# Editing a nanobody against the toxin YafQ

The target, the mRNA interferase toxin YafQ from Escherichia coli: MIQRDIEYSGQFSKDVKLAQKRHKDMNKLKYLMTLLINNTLPLPAVYKDHPLQSSWKGYRDAHVEPDWILIYKLTDKLLRFERTGTHAALFG

The starting binder, a nanobody of 124 residues: EVQLVESGGGLVQPGGSLRLSCAASGFTVDDYSFGWFRQAPGQEREFVALILWLTDYTDYSDSAKGRFTISRDNAKNTVYLQMNSLKPEDTGVYFCAAAPPGRVGNRPEDFDYWGQGTQVTVSS

The two are predicted to dock like this:
């Protein structure tokens, strides 16, 4: 059984606080994160989970909402939550 | 100033139960991950339980699984360790520890803030 280390980036914690301040439904983000922590893969299709390219190579993008993205890295030994926010905030 | 104060320790017979409390001041428990560690004389601090920031995902040492439950109460700004089916080998000083968001693990070096500890003694 492989047990992953879990990491939050420093910017991820700031992204979460901003989402809370803007009254986003944090239960949606928490649920998606819990699926990943419990290794419930593949994610349901509604999340449109897919690998990122270029400067984000090695990371994945899942949609909490149509314009609310979770960027994370998943390997056999590591689950890292890197960013969360709108397309404009993360890619603009 | 950030401070963690453990309480609820004491003397208990094998098979008994205790609930440890970790009261936080100077910050809100909702913003941190928390761990419980324990230390017997002459031993290193041993991981017992972890609750992660945000998701409240929990993890336990092999010796704690099925017997101990970590939880947080944001209204009371307190983290708990419910200990059931206690054994003599559970004897030690129990420490609450907090880590800000960021890198979180189950080793003492992953935590920035520590309480003074509360003694748990399980005597036959």
């Amino acid at each position: 059984m492989i047990q992953r280390d879990i990491e939050y980036s420093g910017q991820f914690s700031k992204d979460v606080k901003l989402a809370q301040k803007r009254h986003k439904d944090m239960n949606k983000l928490k649920y998606l994160m819990t699926l990943l922590i419990n290794n419930t893969l593949p994610l349901p299709a509604v999340y449109k989970d897919h690998p990122l390219q270029s400067s984000w190579k090695g990371y994945r993008d899942a949609h909490v909402e149509p314009d609310w993205i979770l960027i994370y890295k998943l390997t056999d030994k590591l689950l890292r939550f890197e960013r969360t926010g709108t397309h404009a905030a993360l890619f603009g | 100033e950030v401070q963690l104060v453990e309480s609820g320790g004491g003397l208990v017979q094998p098979g008994g139960s205790l609930r440890l409390s970790c009261a936080a001041s100077g910050f809100t428990v909702d913003d941190y991950s928390f761990g419980w560690f324990r230390q017997a004389p002459g031993q290193e601090r041993e991981f017992v339980a972890l609750i992660l920031w945000l998701t409240d995902y929990t993890d336990y040492s092999d010796s704690a699984k099925g017997r101990f439950t970590i939880s947080r109460d944001n209204a009371k700004n307190t983290v708990y360790l419910q200990m059931n089916s206690l054994k003599p080998e559970d004897t030690g000083v129990y420490f609450c520890a907090a880590a800000p968001p960021g890198r979180v693990g189950n080793r003492p070096e992953d935590f920035d803030y520590w309480g003074q500890g509360t003694q748990v003694t399980v005597s036959s």

The site combined a target strand, around E7 and Y8, with helices bearing F12, S13, V16, K30, M33 and I37. The binder's CDR2 loop lay mainly against the helices, while CDR3 met the strand. Numbering is sequential along each chain and follows no antibody scheme. All structures and binding effects here were computed, and it would take experiments to confirm them.

## Step 1: W53Q and T55A

The starting design was the first lead. Its W53 rested against target Y8, F12, S13 and V16, with a backbone hydrogen bond to Y8, and its T55 touched target M33. These became glutamine and alanine.

Predicted binding showed a large loss relative to the current lead. The variant could not be placed reliably on the target. Removing the broad indole ring plausibly cost hydrophobic contact, but either edit could have contributed.

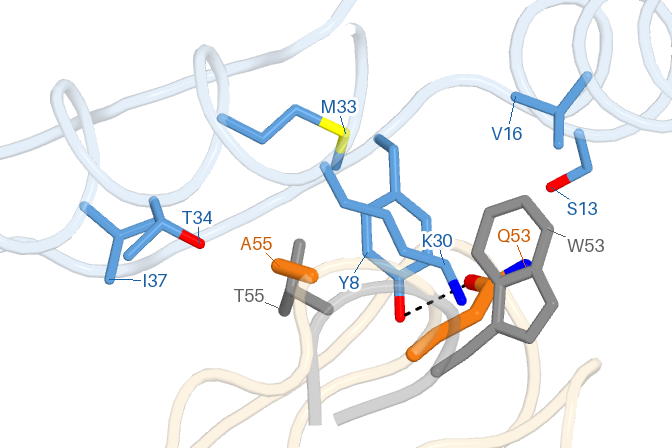
W53Q and T55A, with old side chains in gray, new ones in orange, and target residues including Y8, V16 and M33 in blue. In every panel, a dashed line is a polar contact in that particular model; the text goes by what most predictions agree on, which may be fewer bonds.

## Step 2: W53G and G102R

Glycine replaced the same tryptophan, and arginine replaced binder G102, whose backbone hydrogen-bonded to that of target Y8.

Basically, the pair pushed predicted binding downward. G53 kept its backbone bond but none of the ring's packing, while R102 lost its bond and only grazed target I6, E7 and Y8. Both losses probably mattered.

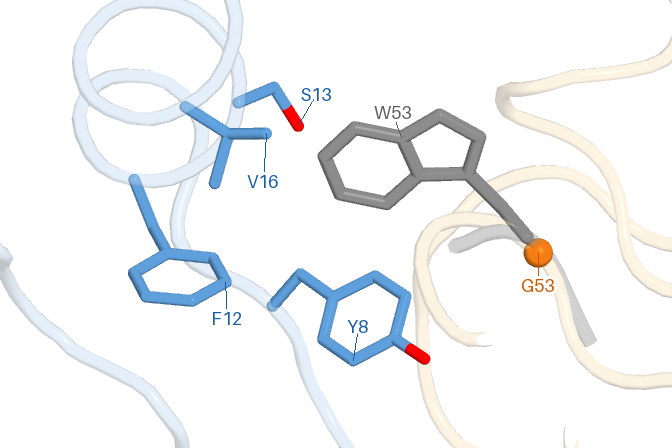
W53G beside target Y8, F12, S13 and V16.

## Step 3: W53V and P100V

Valine replaced both W53, with its broad contact around target F12, and binder P100, which had no steady contact.

This binder was expected to bind less avidly than the current lead. V53 still held target Y8 but did not reach F12, S13 or V16, and binder L54 lost target V16 and M33. A small hydrophobic side chain apparently could not cover the tryptophan's patch, although P100V may have shared the blame.

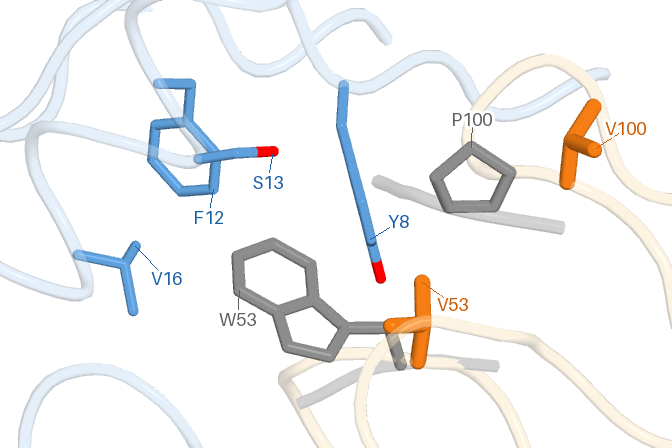
W53V and P100V with target Y8, F12, S13 and V16.

## Step 4: L52I and G102M

Binder L52, which only brushed target I6 and Y8, became isoleucine. G102, the backbone partner of target Y8, became methionine.

Modelled binding strength seemed lower than for the current lead. I52 packed against target I2 and I37, and binder D30 gained a salt bridge to target K30. However, M102 lay against target G10 without the bond to Y8, a loss that may have outweighed those additions.

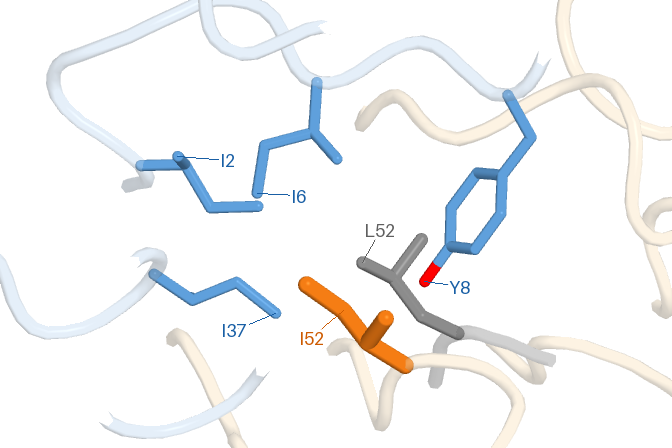
L52I among target I2, I6, Y8 and I37.

## Step 5: Y57W

Binder Y57, a CDR2 residue resting on target I37, was enlarged to tryptophan.

With Y57W in place, predicted binding was much stronger than for the current lead, and the edit was carried forward. W57 touched target I2 and I37 and hydrogen-bonded to N38, while binder L50 also reached I2. An indole offers both a wide nonpolar face and a hydrogen-bond donor, which likely suited this mixed surface enough to offset the loss of W53's backbone bond.

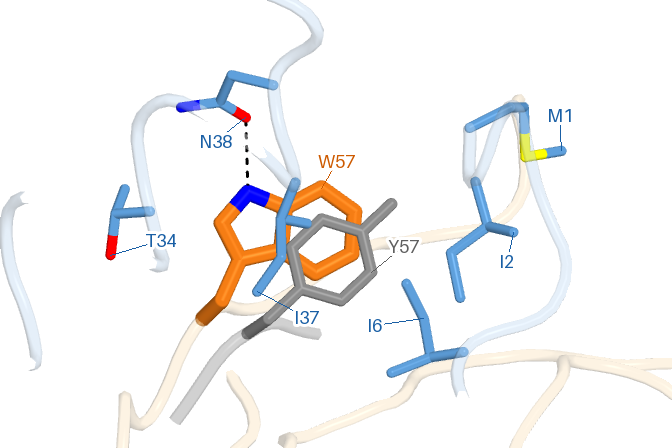
Y57W with target residues including I2, I37 and N38.

## Step 6: W57Y and P100A

Binder W57, which contacted target I2, I37 and N38, returned to tyrosine. P100, a CDR3 residue without steady contact, became alanine.

In terms of predicted binding, this was an improvement, and the variant became the current lead. Y57 now packed against target I2, T34, I37 and N38, with hydrogen bonds to N38 and the M1 backbone. A100 made no steady contact, yet it was the only difference from the starting design. Its benefit was presumably indirect: removing proline's backbone constraint may have let the binder settle differently.

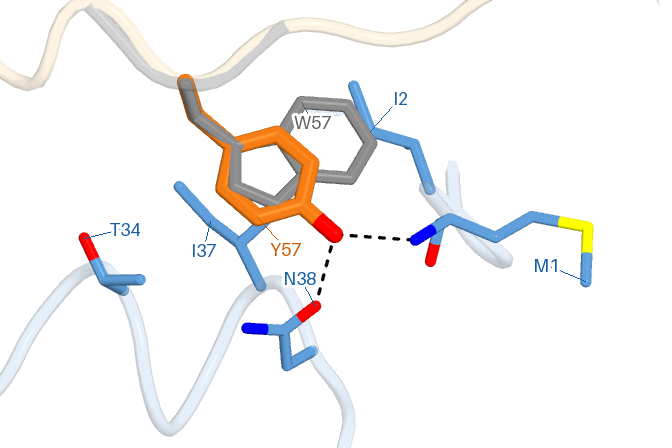
W57Y beside target M1, I2, T34, I37 and N38.

## Step 7: Y57I and D59W

Isoleucine replaced that well-connected tyrosine. Tryptophan replaced binder D59, which touched target M1 and I2 and hydrogen-bonded to the I2 backbone.

The computed result for binding was parity with the current lead. I57 packed against target T34 and I37, and W59 against I2, but neither kept a hydrogen bond. Nonpolar contact may have compensated. The edits were not kept.

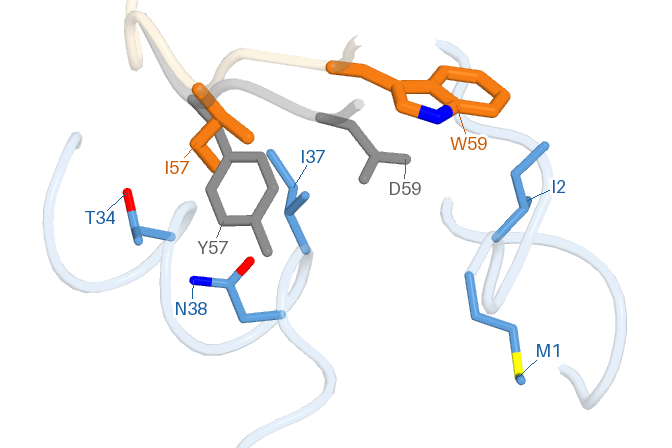
Y57I and D59W with target M1, I2, T34, I37 and N38.

## Step 8: T55Y and G102M

Binder T55, seated against target K30 and M33, became tyrosine. G102, still paired with the backbone of target Y8, became methionine.

These edits pushed predicted binding sharply downward, and no dependable binding arrangement emerged. Crowding at the helix and disturbance of the strand pairing were both possible causes.

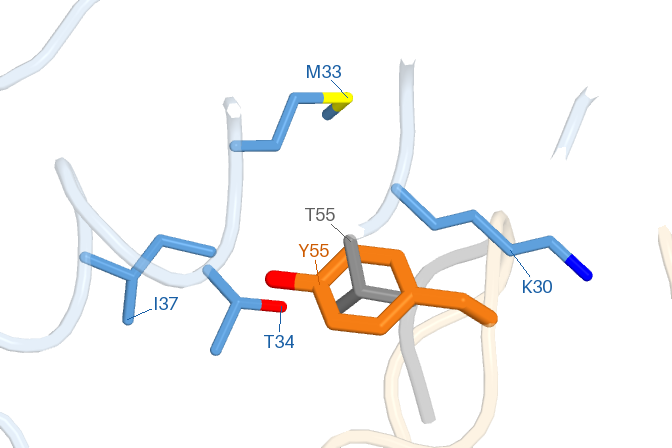
T55Y with target K30, M33, T34 and I37.

## Step 9: T55A and V104I

Binder T55, against target K30 and M33, was trimmed to alanine. V104 in CDR3, which shared a backbone hydrogen bond with target I6 and touched Y8, became isoleucine.

The variant was expected to bind far less avidly than the current lead. Its position on the target was too uncertain to assign contacts. Alanine may have underfilled the threonine's space, but the two edits could not be separated here.

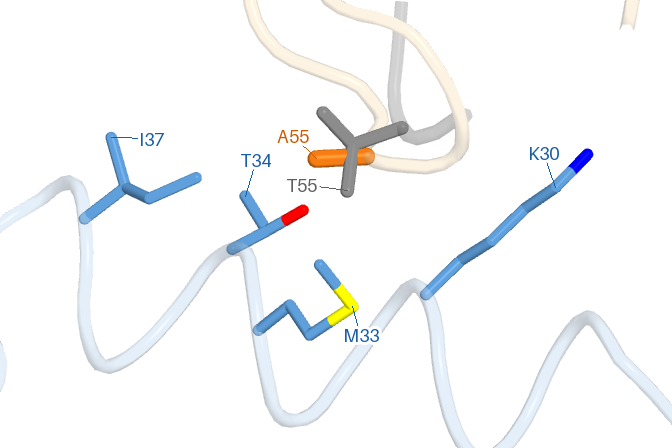
T55A with target K30, M33, T34 and I37.

## Step 10: L54E and R103T

Binder L54, lying against target V16, K30 and M33, became glutamate. R103, which formed a salt bridge with target E7, became threonine.

Computed binding strength seemed far lower than for the current lead, and the model gave no trustworthy complex. The pair put a charge into a largely nonpolar contact and removed a favorable charge elsewhere, either of which could explain the loss.

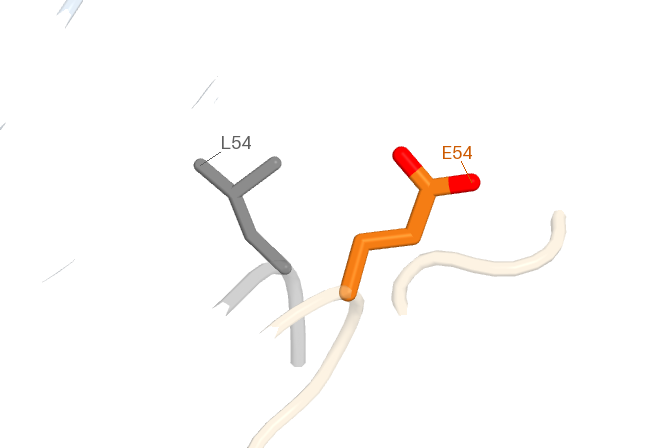
L54E, with the old binder superimposed on the new pose.

## Step 11: P101L

Binder P101, a CDR3 residue touching target Y8, became leucine.

With P101L in place, predicted binding was about the same as for the current lead. L101 also touched Y8, suggesting that either nonpolar side chain could serve. Proline was retained.

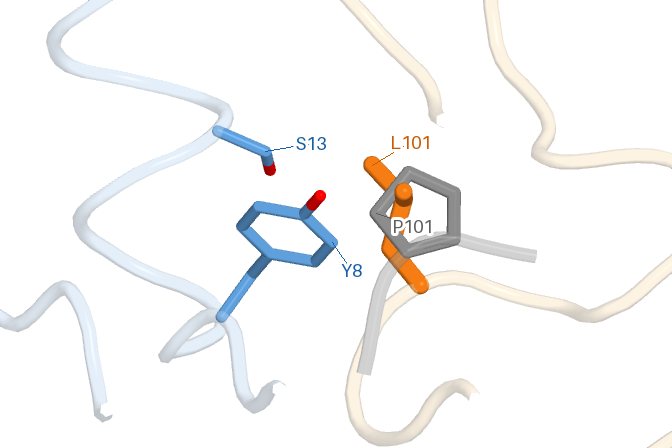
P101L beside target Y8 and S13.

## Step 12: T55I and D59Q

Isoleucine replaced binder T55 at target K30 and M33, and glutamine replaced binder D59 at target M1 and I2.

In terms of modelled binding, this was a large step backward. I55 kept both contacts and added target I37, but Q59 only skimmed target Q3, and binder L52 and Y57 both lost I2. Releasing the target's N-terminus was a likely cost, whichever edit caused it.

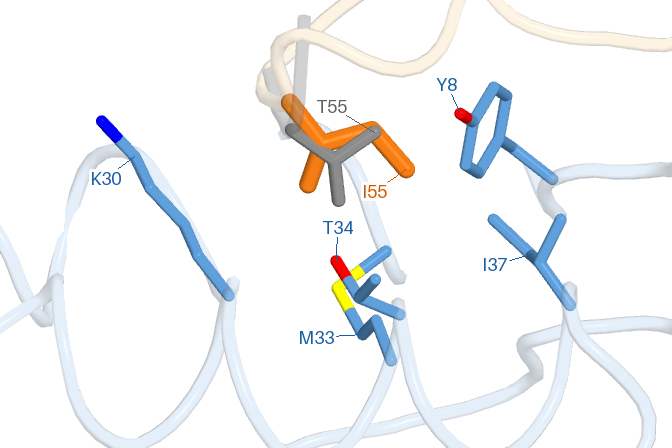
T55I among target Y8, K30, M33, T34 and I37.

## Step 13: T55Y

Tyrosine again replaced binder T55 at target K30 and M33, this time alone.

The predicted result was a large loss of binding relative to the current lead, with no reliable placement on the target. This edit was therefore sufficient for a loss like that in step 8, probably because the ring could not fit against the helix.

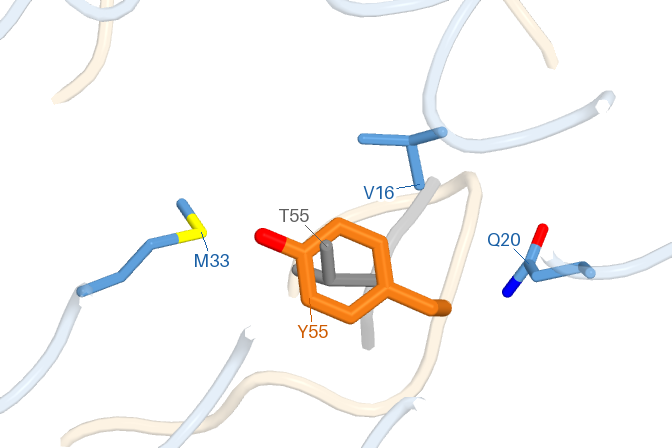
T55Y with target V16, Q20 and M33, the old binder overlaid on the new pose.

## Step 14: G102N

Binder G102, hydrogen-bonded to the backbone of target Y8, became asparagine.

Basically, G102N drove predicted binding steeply downward. N102 lost the bond and made only glancing contact with target I6, E7 and Y8, while binder L52 and Y57 lost target I2. A local disturbance of the strand pairing seemed to spread across the interface.

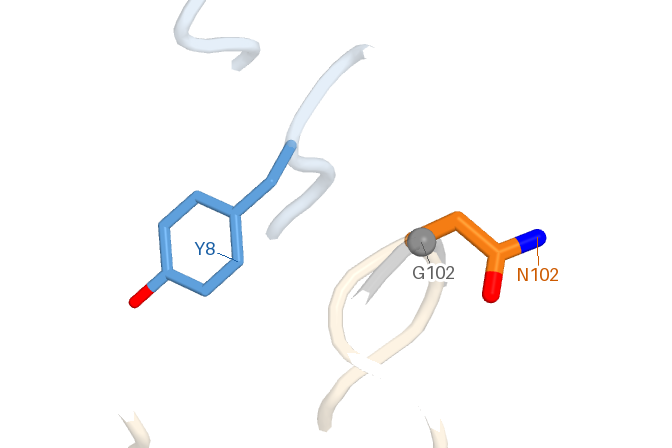
G102N beside target Y8.

## Step 15: P101M and G102Y

Binder P101 and G102, which met target Y8 through packing and a backbone bond respectively, became methionine and tyrosine.

This binder was expected to bind about as avidly as the current lead, which stayed in place. Both new residues bonded to the Y8 backbone, M101 touched target S13, and binder R107 gained a salt bridge to target D5. Position 102 could apparently carry a large side chain in a setting that preserved the pairing.

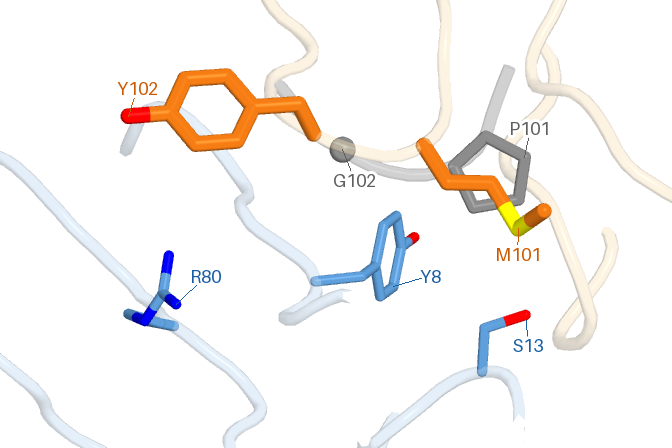
P101M and G102Y with target Y8, S13 and R80.

## Step 16: T55I and D59F

Binder T55, at target K30 and M33, became isoleucine. D59, which held target M1 and I2, became phenylalanine.

Predicted binding strength seemed lower than for the current lead. I55 kept the helix contacts, but F59 merely brushed target I6, and binder L52 and Y57 lost I2. As in step 12, a looser hold on the target's N-terminus was the likely weakness.

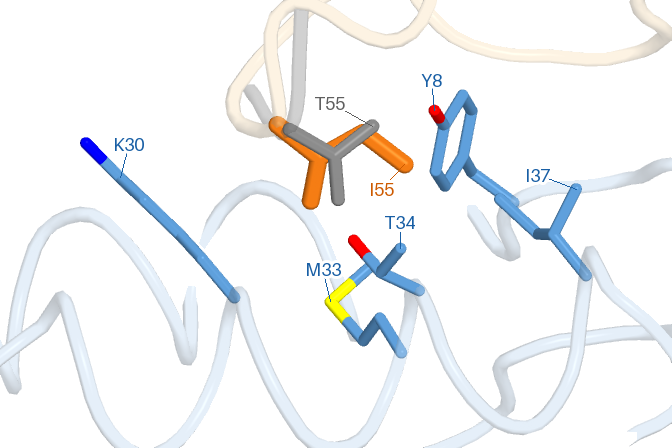
T55I with target Y8, K30, M33, T34 and I37.

## Step 17: N106L and D110S

Two CDR3 residues without steady target contacts, N106 and D110, became leucine and serine.

With both in place, predicted binding was slightly stronger, and this variant became the current lead. L106 reached target I2, while S110 made no steady contact. Binder L52 shifted from target I2 to I6, and R103 added contacts with target D5 and L78. Leucine against isoleucine was a plausible hydrophobic gain, but neither edit was tested alone.

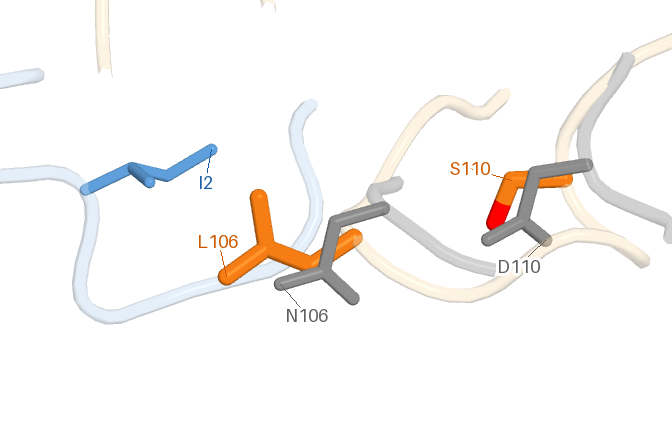
N106L and D110S with target I2.

## Step 18: Y57R and R103S

Binder Y57, now against target T34, I37 and N38, became arginine. R103, which touched target D5, E7 and L78 and formed a salt bridge with D5, became serine.

In terms of predicted binding, the pair was a step backward. R57 touched target I2 and I37 and kept a hydrogen bond to N38. S103 hydrogen-bonded to target E7 but lacked arginine's reach and charge, which may have been the greater cost beside this acidic strand.

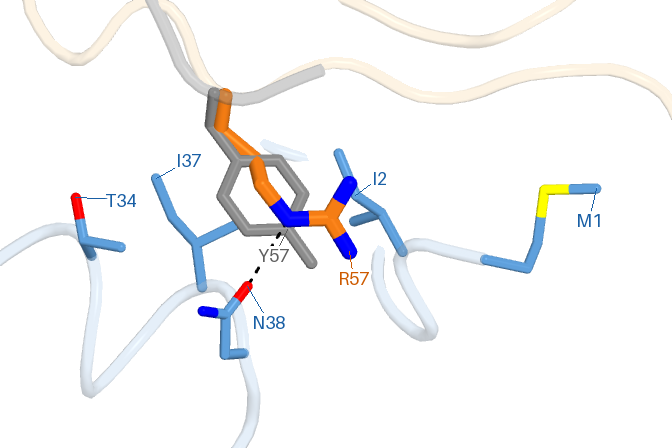
Y57R among target M1, I2, T34, I37 and N38.

## Step 19: G102S and V104I

Binder G102 and V104, the backbone partners of target Y8 and I6, became serine and isoleucine.

Computed binding came out level with the current lead, and the edits were not kept. Both backbone bonds survived, which probably explained the tolerance, although binder positions 52 and 104 stopped packing against I6. This result also made T55A the likelier cause of the loss in step 9.

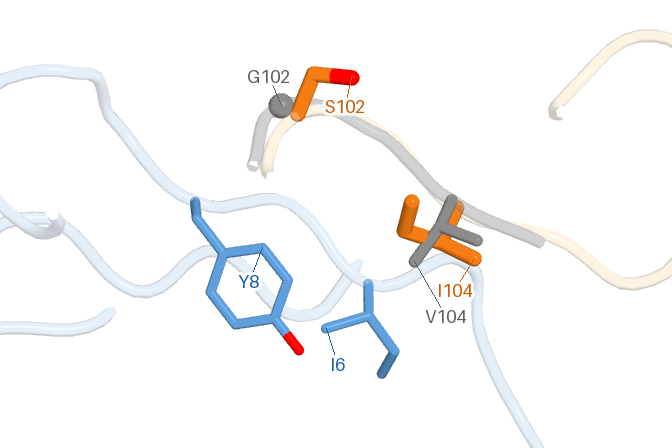
G102S and V104I beside target I6 and Y8.

## The final design

The best design overall came from step 17: EVQLVESGGGLVQPGGSLRLSCAASGFTVDDYSFGWFRQAPGQEREFVALILWLTDYTDYSDSAKGRFTISRDNAKNTVYLQMNSLKPEDTGVYFCAAAAPGRVGLRPESFDYWGQGTQVTVSS

It differed from the start by P100A, N106L and D110S, all at CDR3 positions that originally had no steady target contact. It was predicted to bind far better than the starting design, with a confidently modelled interface.

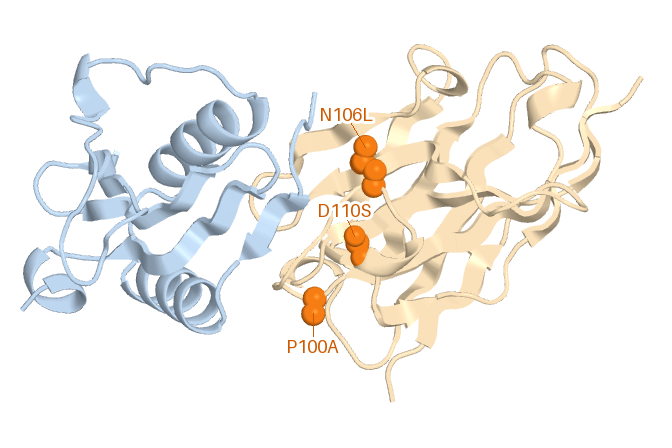
The whole final complex, with the target in pale blue, the binder in pale orange and the side chains that differ from the start as orange spheres.

## What YafQ wants from a binder

Against the target's helices, the predictions favor a broad aromatic side chain at binder position 53, a nonpolar leucine at 54 and a compact threonine at 55. Position 57 suits an aromatic ring that covers target I37 and can hydrogen-bond to N38, although isoleucine was tolerated alongside D59W. They also favor contact with target I2, supplied in the final design by D59 and L106.

Along the strand, the predictions favor backbone bonds from binder 102 and 104 to target Y8 and I6, with arginines at 103 and 107 near the strand's acidic residues. Glycine is the dependable choice at 102, where alternatives held level only when the bond survived. Alanine is favored over proline at 100.

The predictions argue against shrinking W53, putting tyrosine at 55 or asparagine at 102, and letting go of the target's N-terminus. On the weaker evidence of paired edits, they also discourage other replacements of T55, a negative charge at 54 and removal of the positive charge at 103.